# Designing a minibinder against a short-chain dehydrogenase/reductase

A protein surface with an open β-strand edge poses a twofold chemical problem: its backbone needs hydrogen-bond partners, and the mixture of greasy and charged side chains around it needs a matching cover. The site here, on a short-chain dehydrogenase/reductase (SDR) from Pseudomonadota, had such an edge flanked by helices. Every structure and every judgment of binding below was predicted by computer, and none was measured.

Target sequence: MNDVRAGFEEKVFPHFSTAQAALPFLTQHGSITFIAAVTAHAAMPGTAGIGSANAAVAALVPILAAELKPRRVNGVSPGIVDTPWWSFLSDEQKAPIFAEYAAKTPVGRVGNADDIADAIYFLVANAFMSGEVVICDGGLRLGG

Starting binder, 65 residues: MKKLRIKLYKGSSGSYYVRVEPDEDTAINSPGVAIIVSDDEEISRAVAERLRKKLGVEEVEFVEE

Folding the sequences together gives this model.
Amino acid sequence: MNDVRAGFEEKVFPHFSTAQAALPFLTQHGSITFIAAVTAHAAMPGTAGIGSANAAVAALVPILAAELKPRRVNGVSPGIVDTPWWSFLSDEQKAPIFAEYAAKTPVGRVGNADDIADAIYFLVANAFMSGEVVICDGGLRLGG
Amino acid sequence: MKKLRIKLYKGSSGSYYVRVEPDEDTAINSPGVAIIVSDDEEISRAVAERLRKKLGVEEVEFVEE
Repeated sequence: MNDVRAGFEEKVFPHFSTAQAALPFLTQHGSITFIAAVTAHAAMPGTAGIGSANAAVAALVPILAAELKPRRVNGVSPGIVDTPWWSFLSDEQKAPIFAEYAAKTPVGRVGNADDIADAIYFLVANAFMSGEVVICDGGLRLGG
Repeated sequence: MKKLRIKLYKGSSGSYYVRVEPDEDTAINSPGVAIIVSDDEEISRAVAERLRKKLGVEEVEFVEE
């Protein structure tokens, strides 16, 4: 329970409240893009807390897209990405994890911030995209 | 005539969001008002930089709330 509660308090509630506070600034052609993660879409043991939180964020996307039309709402679900998100681990702890995920990720590497930013920018710039969560994970969810 | 500005906000709850200002639906092929909600500063900055380049804005302004 503590892992699930922490996931909601640390991601779901802040993401939703931030979006809610931003609503007065959305115009008719405006958009919101949320960030979830691959754990919303892949069965990864040990991720019930962050996985349930990311699934809740992903689920908000089509719901809010329908409610806020004609404004657009989309999401991106990153795979394993080398960012400060991993700062709860030392560099020595991170290195073997990233090597393992690079091997498990079909494109052969973990992602970086630019990989994810490109996907977000595509959703922002394409006025025909709404209600879609794009999984940007180098194929990780498909591997085994 | 208002000058476009791009702001990267760090919200009090720890989420980041990026705003294009002024908040207008006035330009053909503009992304319009773009709100990106993220818990990752580096990704948020990378998106803001792409918007800065696309719209011809000189800088991304950081705002802590």

In the starting model, the binder's third strand paired with the target's strand from Ser31 to Ile35. The binder's helix lay along the target's helix from Ala113 to Val124, and a binder loop passed near the target's Phe25.

Each step made substitutions in the current lead, initially the starting binder, and was compared with it. Substitutions were carried forward only when a variant became the lead. They came in pairs, so explanations of their individual effects are inferences.

## 1. Positions 17 and 35

The first step changed tyrosine 17 to proline and isoleucine 35 to valine. Tyr17, on the binder's second strand, rested on the target's Thr18. Binder Ile35, on the pairing strand, packed against the target's Ala22 and Ile32.

The variant ranked about level with the current lead and was not kept. Pro17 still touched Thr18, while Val35 gave up the target's Ile32 but held its backbone hydrogen bonds. Valine suits β-strands, which probably helped preserve the pairing.

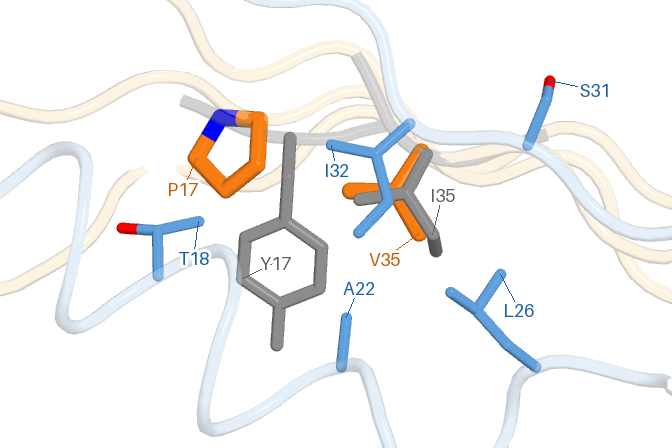
Isoleucine 35 to valine and tyrosine 17 to proline, with old side chains in gray, new ones in orange, and target Thr18, Ala22, Leu26, Ser31 and Ile32 in blue. Each close-up shows one of several predicted models, with close polar atoms joined by dashes; a bond that most other predictions lack is treated as absent in the text.

## 2. Positions 29 and 32

In the binder's loop, asparagine 29 was changed to aspartate and glycine 32 to isoleucine. Asn29 had no lasting contact, and Gly32 only grazed the target's His29.

The pair was predicted to bind better and became the current lead. The new Ile32 packed on the target's Ala22, Phe25 and Leu26 and made backbone hydrogen bonds with Phe25 and Thr27, while Asp29 also met Phe25. Covering this nonpolar patch and anchoring the loop plausibly helped, though neither substitution was tested alone.

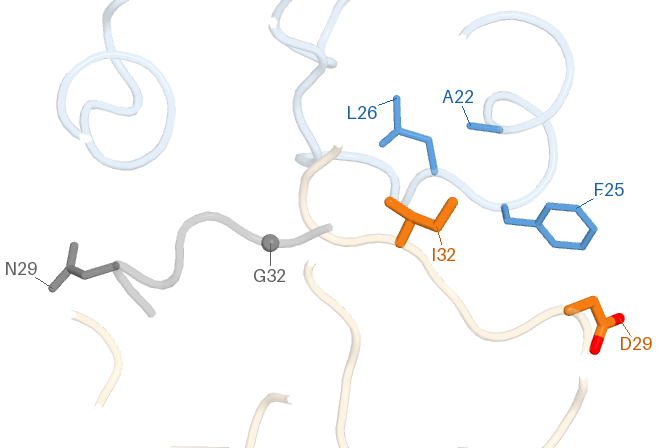
Glycine 32 to isoleucine and asparagine 29 to aspartate near target Ala22, Phe25 and Leu26, with the old binder laid onto the new pose.

## 3. Positions 31 and 38

Next came proline 31 to valine and serine 38 to glutamate. Pro31 brushed the target's Phe25 and Thr27, and Ser38, on the pairing strand, sat against the target's Ile35.

The result was a large predicted loss. Val31 reached Thr27, but Glu38 found no stable partner, and binder Asp29 and Asp39 came away from the target's Phe25 and His15, respectively. A long, charged side chain may fit poorly beside the target's isoleucine, and removing proline may have loosened the loop.

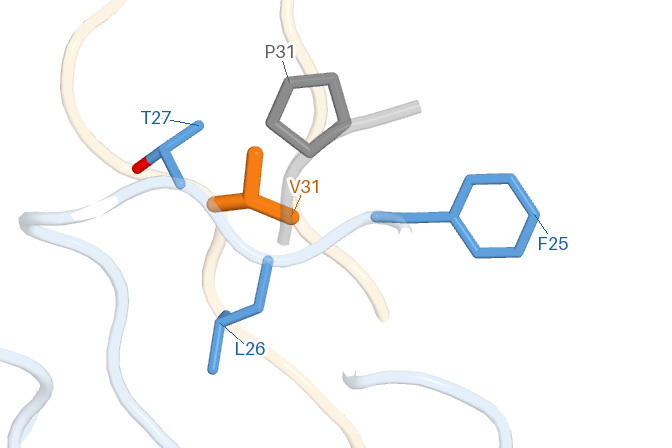
Proline 31 to valine near target Phe25, Leu26 and Thr27, with the old binder laid onto the new pose.

## 4. Positions 35 and 43

This step paired isoleucine 35 to valine with isoleucine 43 to valine. The former residue lay on the target's Ala22 and Ile32, and the latter, in the binder's helix, on Ala113 and Ile116.

By the model, the variant was less likely to bind. Val35 lost Ala22 and Val43 lost Ala113. Valine 35 had been tolerated in step 1, so the cost may have come from position 43 or from thinning the nonpolar packing in both places.

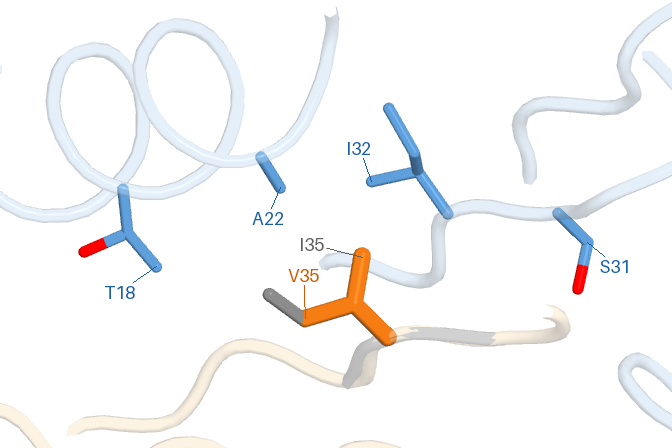
Isoleucine 35 to valine near target Thr18, Ala22, Ser31 and Ile32.

## 5. Positions 29 and 32

Here the substitutions were aspartate 29 to tyrosine and isoleucine 32 to lysine. Both old residues touched the target's Phe25, and binder Ile32 also covered Ala22 and Leu26.

Predicted binding was essentially unchanged, and the lead stayed. Tyr29 moved to the target's His29 and Lys32 to its Ala125, while binder Glu21 and Val33 took over Phe25. The loop apparently had another workable arrangement, so isoleucine at 32 was not indispensable.

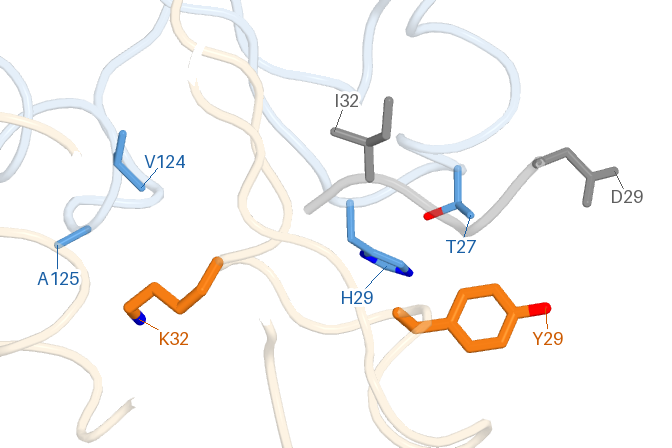
Isoleucine 32 to lysine and aspartate 29 to tyrosine near target Thr27, His29, Val124 and Ala125, with the old binder laid onto the new pose.

## 6. Positions 31 and 32

Proline 31 to leucine was combined with isoleucine 32 to valine. The proline had only skimmed the target's Phe25 and Thr27, whereas the isoleucine spanned Ala22, Phe25 and Leu26.

The variant ranked lower. Leu31 packed on Thr27, Val32 fell short of Ala22, and binder Asp29 left Phe25. That last contact had also vanished when proline was replaced in step 3, suggesting that its rigid ring helped shape the loop.

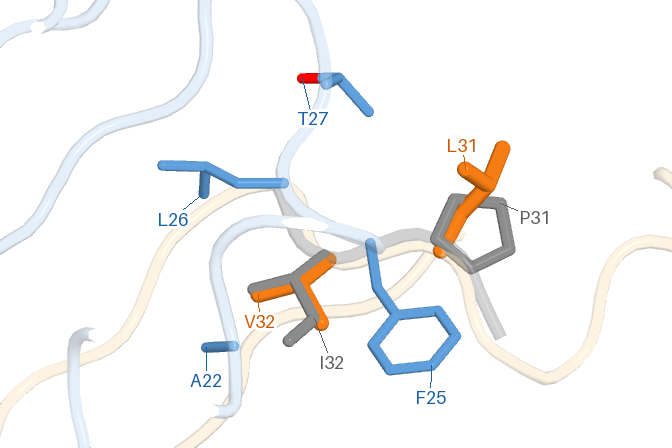
Isoleucine 32 to valine and proline 31 to leucine near target Ala22, Phe25, Leu26 and Thr27.

## 7. Positions 29 and 50

The substitutions were aspartate 29 to valine and arginine 50 to isoleucine. Asp29 leaned on the target's Phe25. Arg50, in the binder's helix, formed a salt bridge with the target's Asp118 and touched Tyr121.

There was no clear predicted gain or loss, and neither was kept. Val29 stayed on Phe25, and Ile50 packed against Ala117, Asp118 and Tyr121. Nonpolar contact seemed able to stand in for the salt bridge.

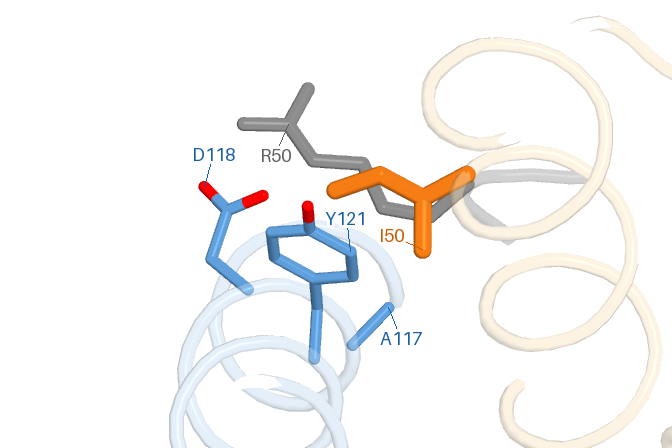
Arginine 50 to isoleucine near target Ala117, Asp118 and Tyr121.

## 8. Positions 42 and 43

In the binder's helix, glutamate 42 was changed to tyrosine and isoleucine 43 to valine. Glu42 lay on the target's loop at Thr83 and Pro84, and Ile43 on Ala113 and Ile116.

The variant was predicted to bind about as well as the current lead, which stayed. Tyr42 kept the loop contacts, while Val43 again lost Ala113. Either that loss was cheap on its own or the tyrosine ring made up for it.

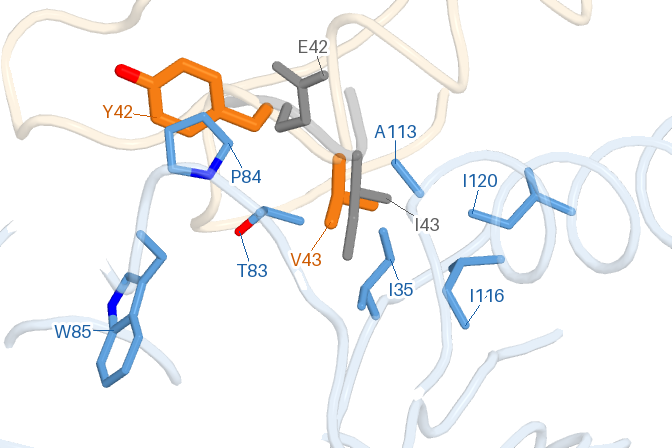
Glutamate 42 to tyrosine and isoleucine 43 to valine near target Ile35, Thr83, Pro84, Trp85, Ala113, Ile116 and Ile120.

## 9. Positions 30 and 51

This step made serine 30 to alanine and leucine 51 to glutamate. Ser30 hardly reached the target's Phe25, and Leu51, in the binder's helix, packed on the target's Tyr121.

The variant was predicted to bind much more weakly. Ala30 remained peripheral, Glu51 still lay against Tyr121, and binder Ile35 lost the target's Ala22. The glutamate was the likelier cause, since a carboxylate is costly to shield from water and replaces leucine's packing poorly.

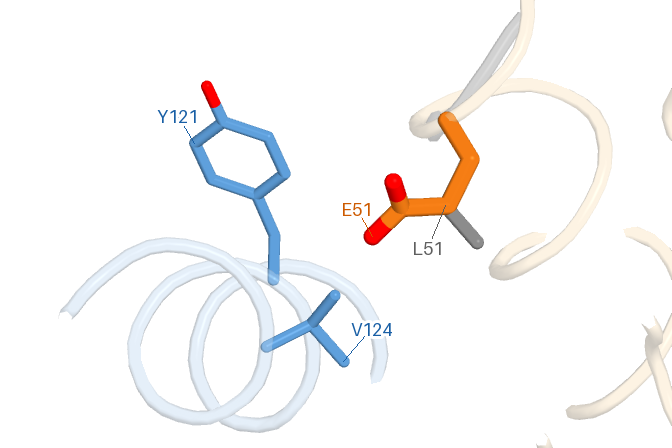
Leucine 51 to glutamate near target Tyr121 and Val124.

## 10. Positions 17 and 54

Tyrosine 17 to glutamate came with lysine 54 to leucine. Tyr17 touched the target's Thr18, and Lys54, further along the binder's helix, touched Tyr121.

The pair gave a predicted loss. Both new residues kept those partners, although binder Ile35 slipped off the target's Ala22 and binder Arg50 off Tyr121. The contacts did not reveal which substitution was responsible.

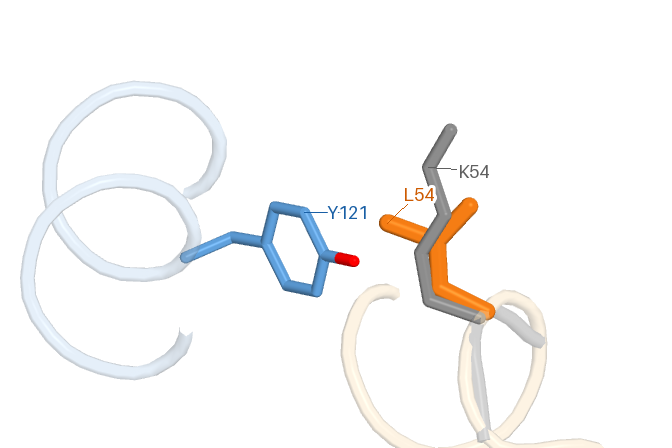
Lysine 54 to leucine beside target Tyr121.

## 11. Positions 30 and 40

The loop substitutions here were serine 30 to valine and aspartate 40 to asparagine. Ser30 sat at the fringe of the target's Phe25, and Asp40 was hydrogen-bonded to its Thr83.

The ranking scarcely moved, and the lead was retained. Val30 stayed at the fringe, and Asn40 lost the hydrogen bond, suggesting that this bond contributed little. Tolerance at position 30 also pointed toward Glu51 as the problem in step 9.

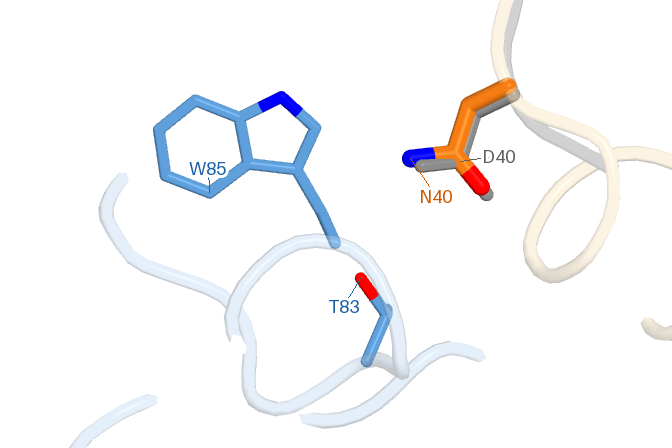
Aspartate 40 to asparagine near target Thr83 and Trp85.

## 12. Positions 35 and 47

Isoleucine 35 to valine was tried with valine 47 to tryptophan. Binder Ile35 touched the target's Ala22 and Ile32, and Val47, in the binder's helix, sat on Ala117 and Ile120.

By the model, this variant was far less likely to bind. Trp47 kept the same partners, but Val35 retained only its backbone bonds, and binder Ile36 and Arg50 lost the target's Thr33 and Tyr121, respectively. The bulky indole probably wedged the surfaces apart.

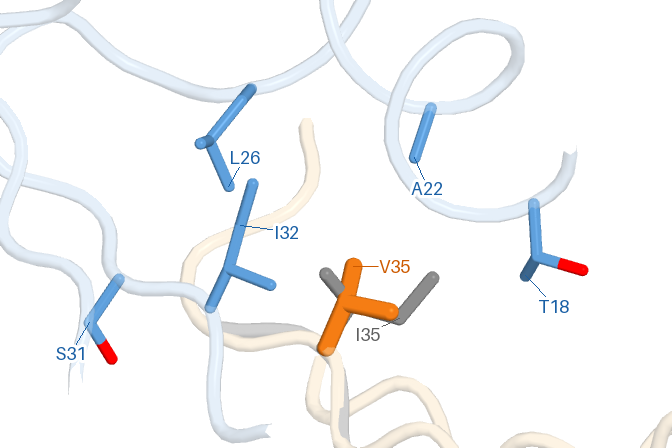
Isoleucine 35 to valine near target Thr18, Ala22, Leu26, Ser31 and Ile32.

## 13. Positions 17 and 50

This step combined tyrosine 17 to phenylalanine with arginine 50 to glutamate. Tyr17 rested on the target's Thr18, while Arg50 paired with Asp118 and touched Tyr121.

The variant was predicted to bind worse. Phe17 kept Thr18, and Glu50 touched Ala117 but brought its negative charge close to Asp118. Since an uncharged residue had been tolerated at 50, repulsion was a likelier explanation than the missing salt bridge alone.

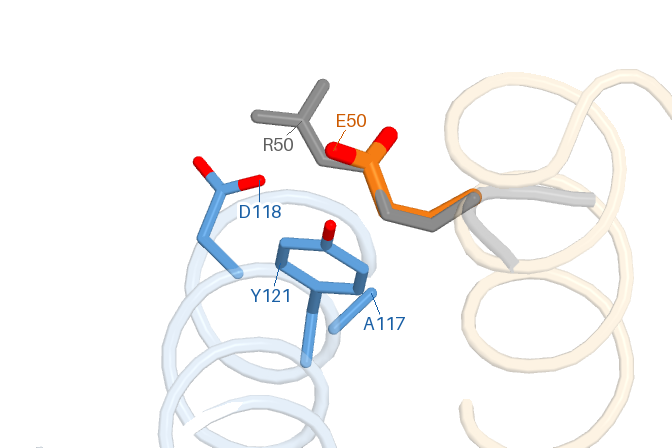
Arginine 50 to glutamate near target Ala117, Asp118 and Tyr121.

## 14. Positions 34 and 42

Alanine 34 to valine was paired with glutamate 42 to aspartate. Ala34, on the pairing strand, lightly touched the target's Ser31 and Val124, and Glu42 lay on Thr83 and Pro84.

The design ranked below the current lead. Val34 now packed on Val124, and Asp42 kept both loop contacts, so the contacts did not explain the drop. Valine may have crowded the strand, or aspartate, a poor helix former, may have unsettled the helix.

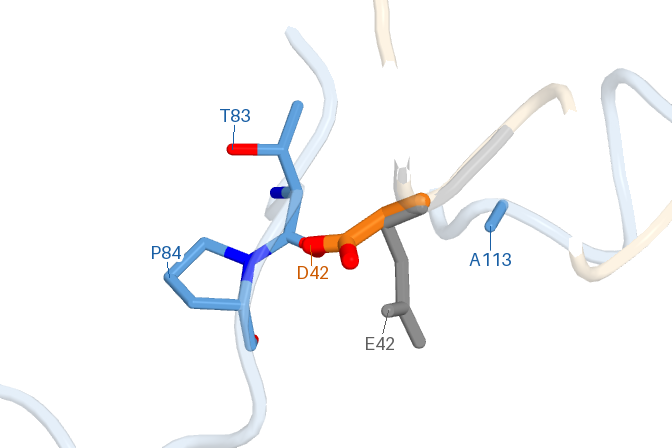
Glutamate 42 to aspartate near target Thr83, Pro84 and Ala113.

## 15. Positions 35 and 39

The changes were isoleucine 35 to serine and aspartate 39 to alanine. Binder Ile35 packed on the target's Ala22 and Ile32. Asp39, just past the pairing strand, touched the target's His15 and formed a salt bridge with Lys11.

Weaker binding was predicted. Ser35 kept only the backbone hydrogen bonds, and Ala39 merely grazed His15. Nonpolar packing and a charge pair had gone together, and either could have accounted for the loss.

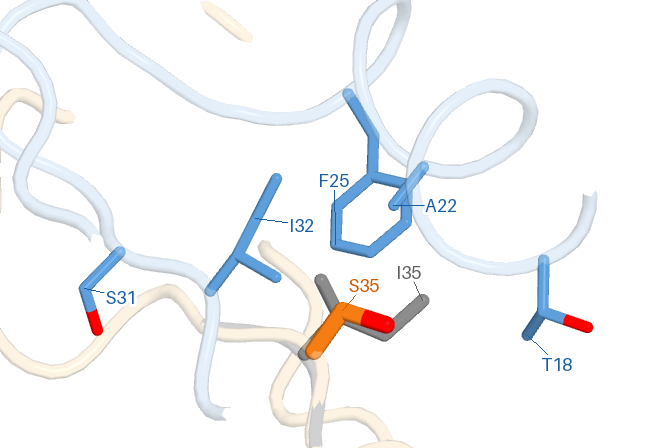
Isoleucine 35 to serine near target Thr18, Ala22, Phe25, Ser31 and Ile32.

## 16. Positions 33 and 50

Valine 33 to leucine was combined with arginine 50 to leucine. Val33 made only a backbone hydrogen bond, with the target's Ser31, while Arg50 engaged Asp118 and Tyr121.

The variant was predicted to bind more tightly and became the current lead. Leu33 kept the backbone bond and reached the target's Thr27, and Leu50 packed on Ala117, Asp118 and Tyr121. Isoleucine had made the same contacts at 50 in step 7 without a gain, so the benefit may have come from Leu33, from leucine's greater preference for helices, or from both.

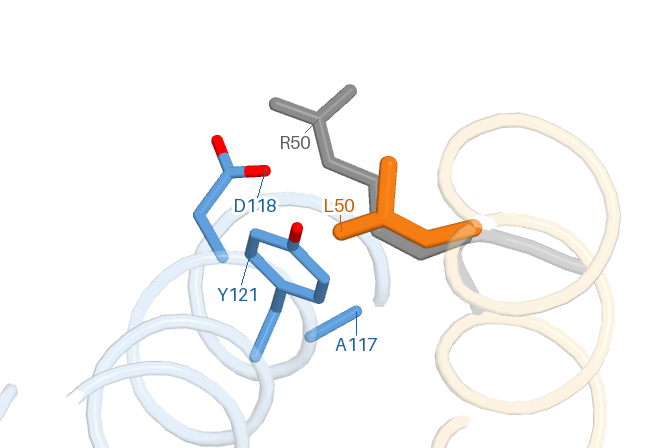
Arginine 50 to leucine near target Ala117, Asp118 and Tyr121.

## 17. Positions 35 and 37

On the pairing strand, isoleucine 35 was changed to valine and valine 37 to isoleucine. The former touched the target's Ala22 and Ile32, and the latter its His15, Thr18 and Phe34.

The two designs ranked about equally, so the lead stayed. Val35 kept its partners and Ile37 added the target's Ala19, while binder Ile32 lost Ala22. The strand pairing survived, probably because both replacements were β-branched and close to the original size.

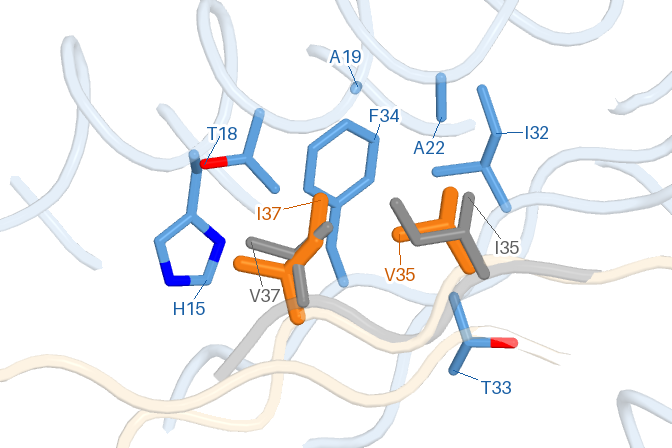
Valine 37 to isoleucine and isoleucine 35 to valine near target His15, Thr18, Ala19, Ala22, Ile32, Thr33 and Phe34.

## 18. Positions 34 and 43

Here alanine 34 was changed to glutamate and isoleucine 43 to arginine. Ala34 lay just within reach of the target's Ser31 and Val124, and Ile43 packed on Ala113 and Ile116.

The variant ranked far lower. The model could not place it on the target with confidence, so no new contacts could be assigned. Both substitutions put long, charged side chains against largely nonpolar surface, which plausibly disrupted the fit.

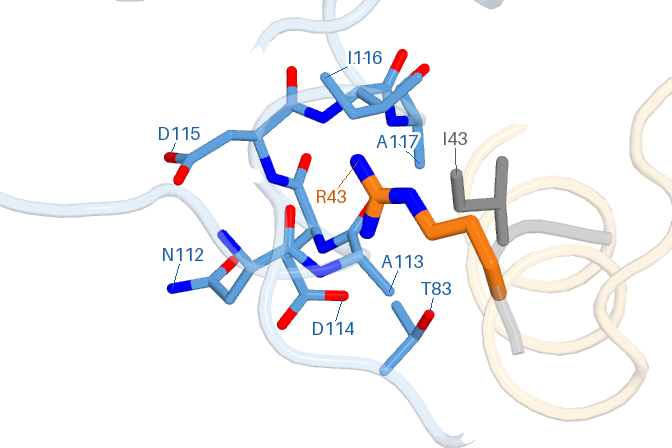
Isoleucine 43 to arginine near target Thr83 and Asn112 through Ala117, with the variant laid onto the earlier design's pose.

## 19. Positions 33 and 37

Leucine 33 to asparagine was paired with valine 37 to tyrosine. Leu33 touched the target's Thr27. Val37 nestled among its His15, Thr18 and Phe34, with backbone bonds to His15, Thr33 and Ile35.

A large predicted loss followed. Asn33 kept its contacts, but Tyr37 traded Phe34 for Pro14 and lost the bonds to the target's His15 and Ile35. Neighboring binder Ser38 and Asp39 also lost packing. The ring was probably too big for a space that had accepted isoleucine, and pried up the strand's end.

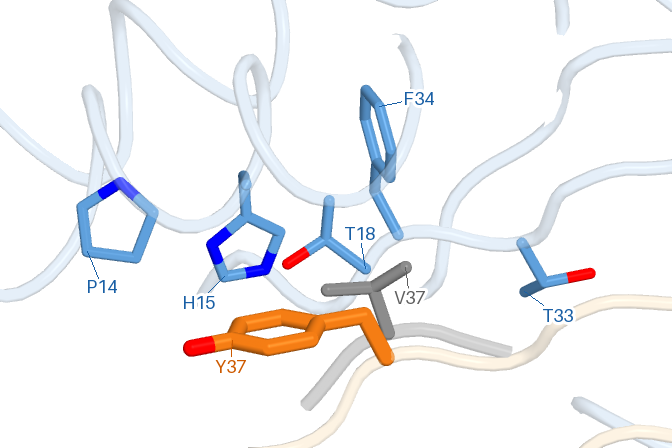
Valine 37 to tyrosine near target Pro14, His15, Thr18, Thr33 and Phe34.

## The final design and what the target wants

The best design was the lead from step 16, carrying asparagine 29 to aspartate, glycine 32 to isoleucine, valine 33 to leucine and arginine 50 to leucine. It was predicted to bind far better than the starting binder, with a confidently modelled interface.

Final sequence: MKKLRIKLYKGSSGSYYVRVEPDEDTAIDSPILAIIVSDDEEISRAVAELLRKKLGVEEVEFVEE

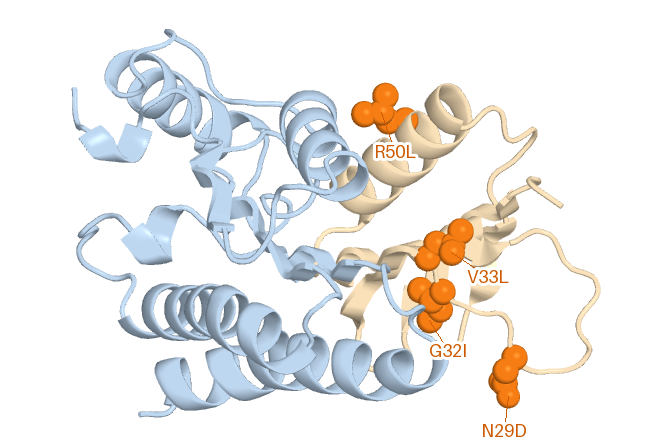
The final complex, with the target in pale blue, the binder in pale orange and side chains that differ from the start as orange spheres.

The predictions favored a binder strand paired with the target's Ser31, Thr33 and Ile35, with leucine at binder position 33, alanine at 34, and isoleucine or valine at 35 and 37. Binder Ile36 packed toward the target's Ile120 and Val124. After the strand, the favored designs kept a small Ser38 and an Asp39 paired with the target's Lys11. Before it, they kept Pro31, with binder Ile32 covering the target's Ala22, Phe25 and Leu26, although that loop allowed an alternative.

Along the binder's helix, the predictions favored aliphatic residues of moderate size at 43, 47, 50 and 51, covering the target from Ala113 to Tyr121. The salt bridge to the target's Asp118 appeared dispensable, and binder positions 29, 30 and 40 tolerated change.

Bearing in mind that every substitution had a partner, the predictions argued against large aromatic rings at binder positions 37 and 47, long charged side chains at 34, 38, 43 and 51, and an acid at 50 facing the target's Asp118.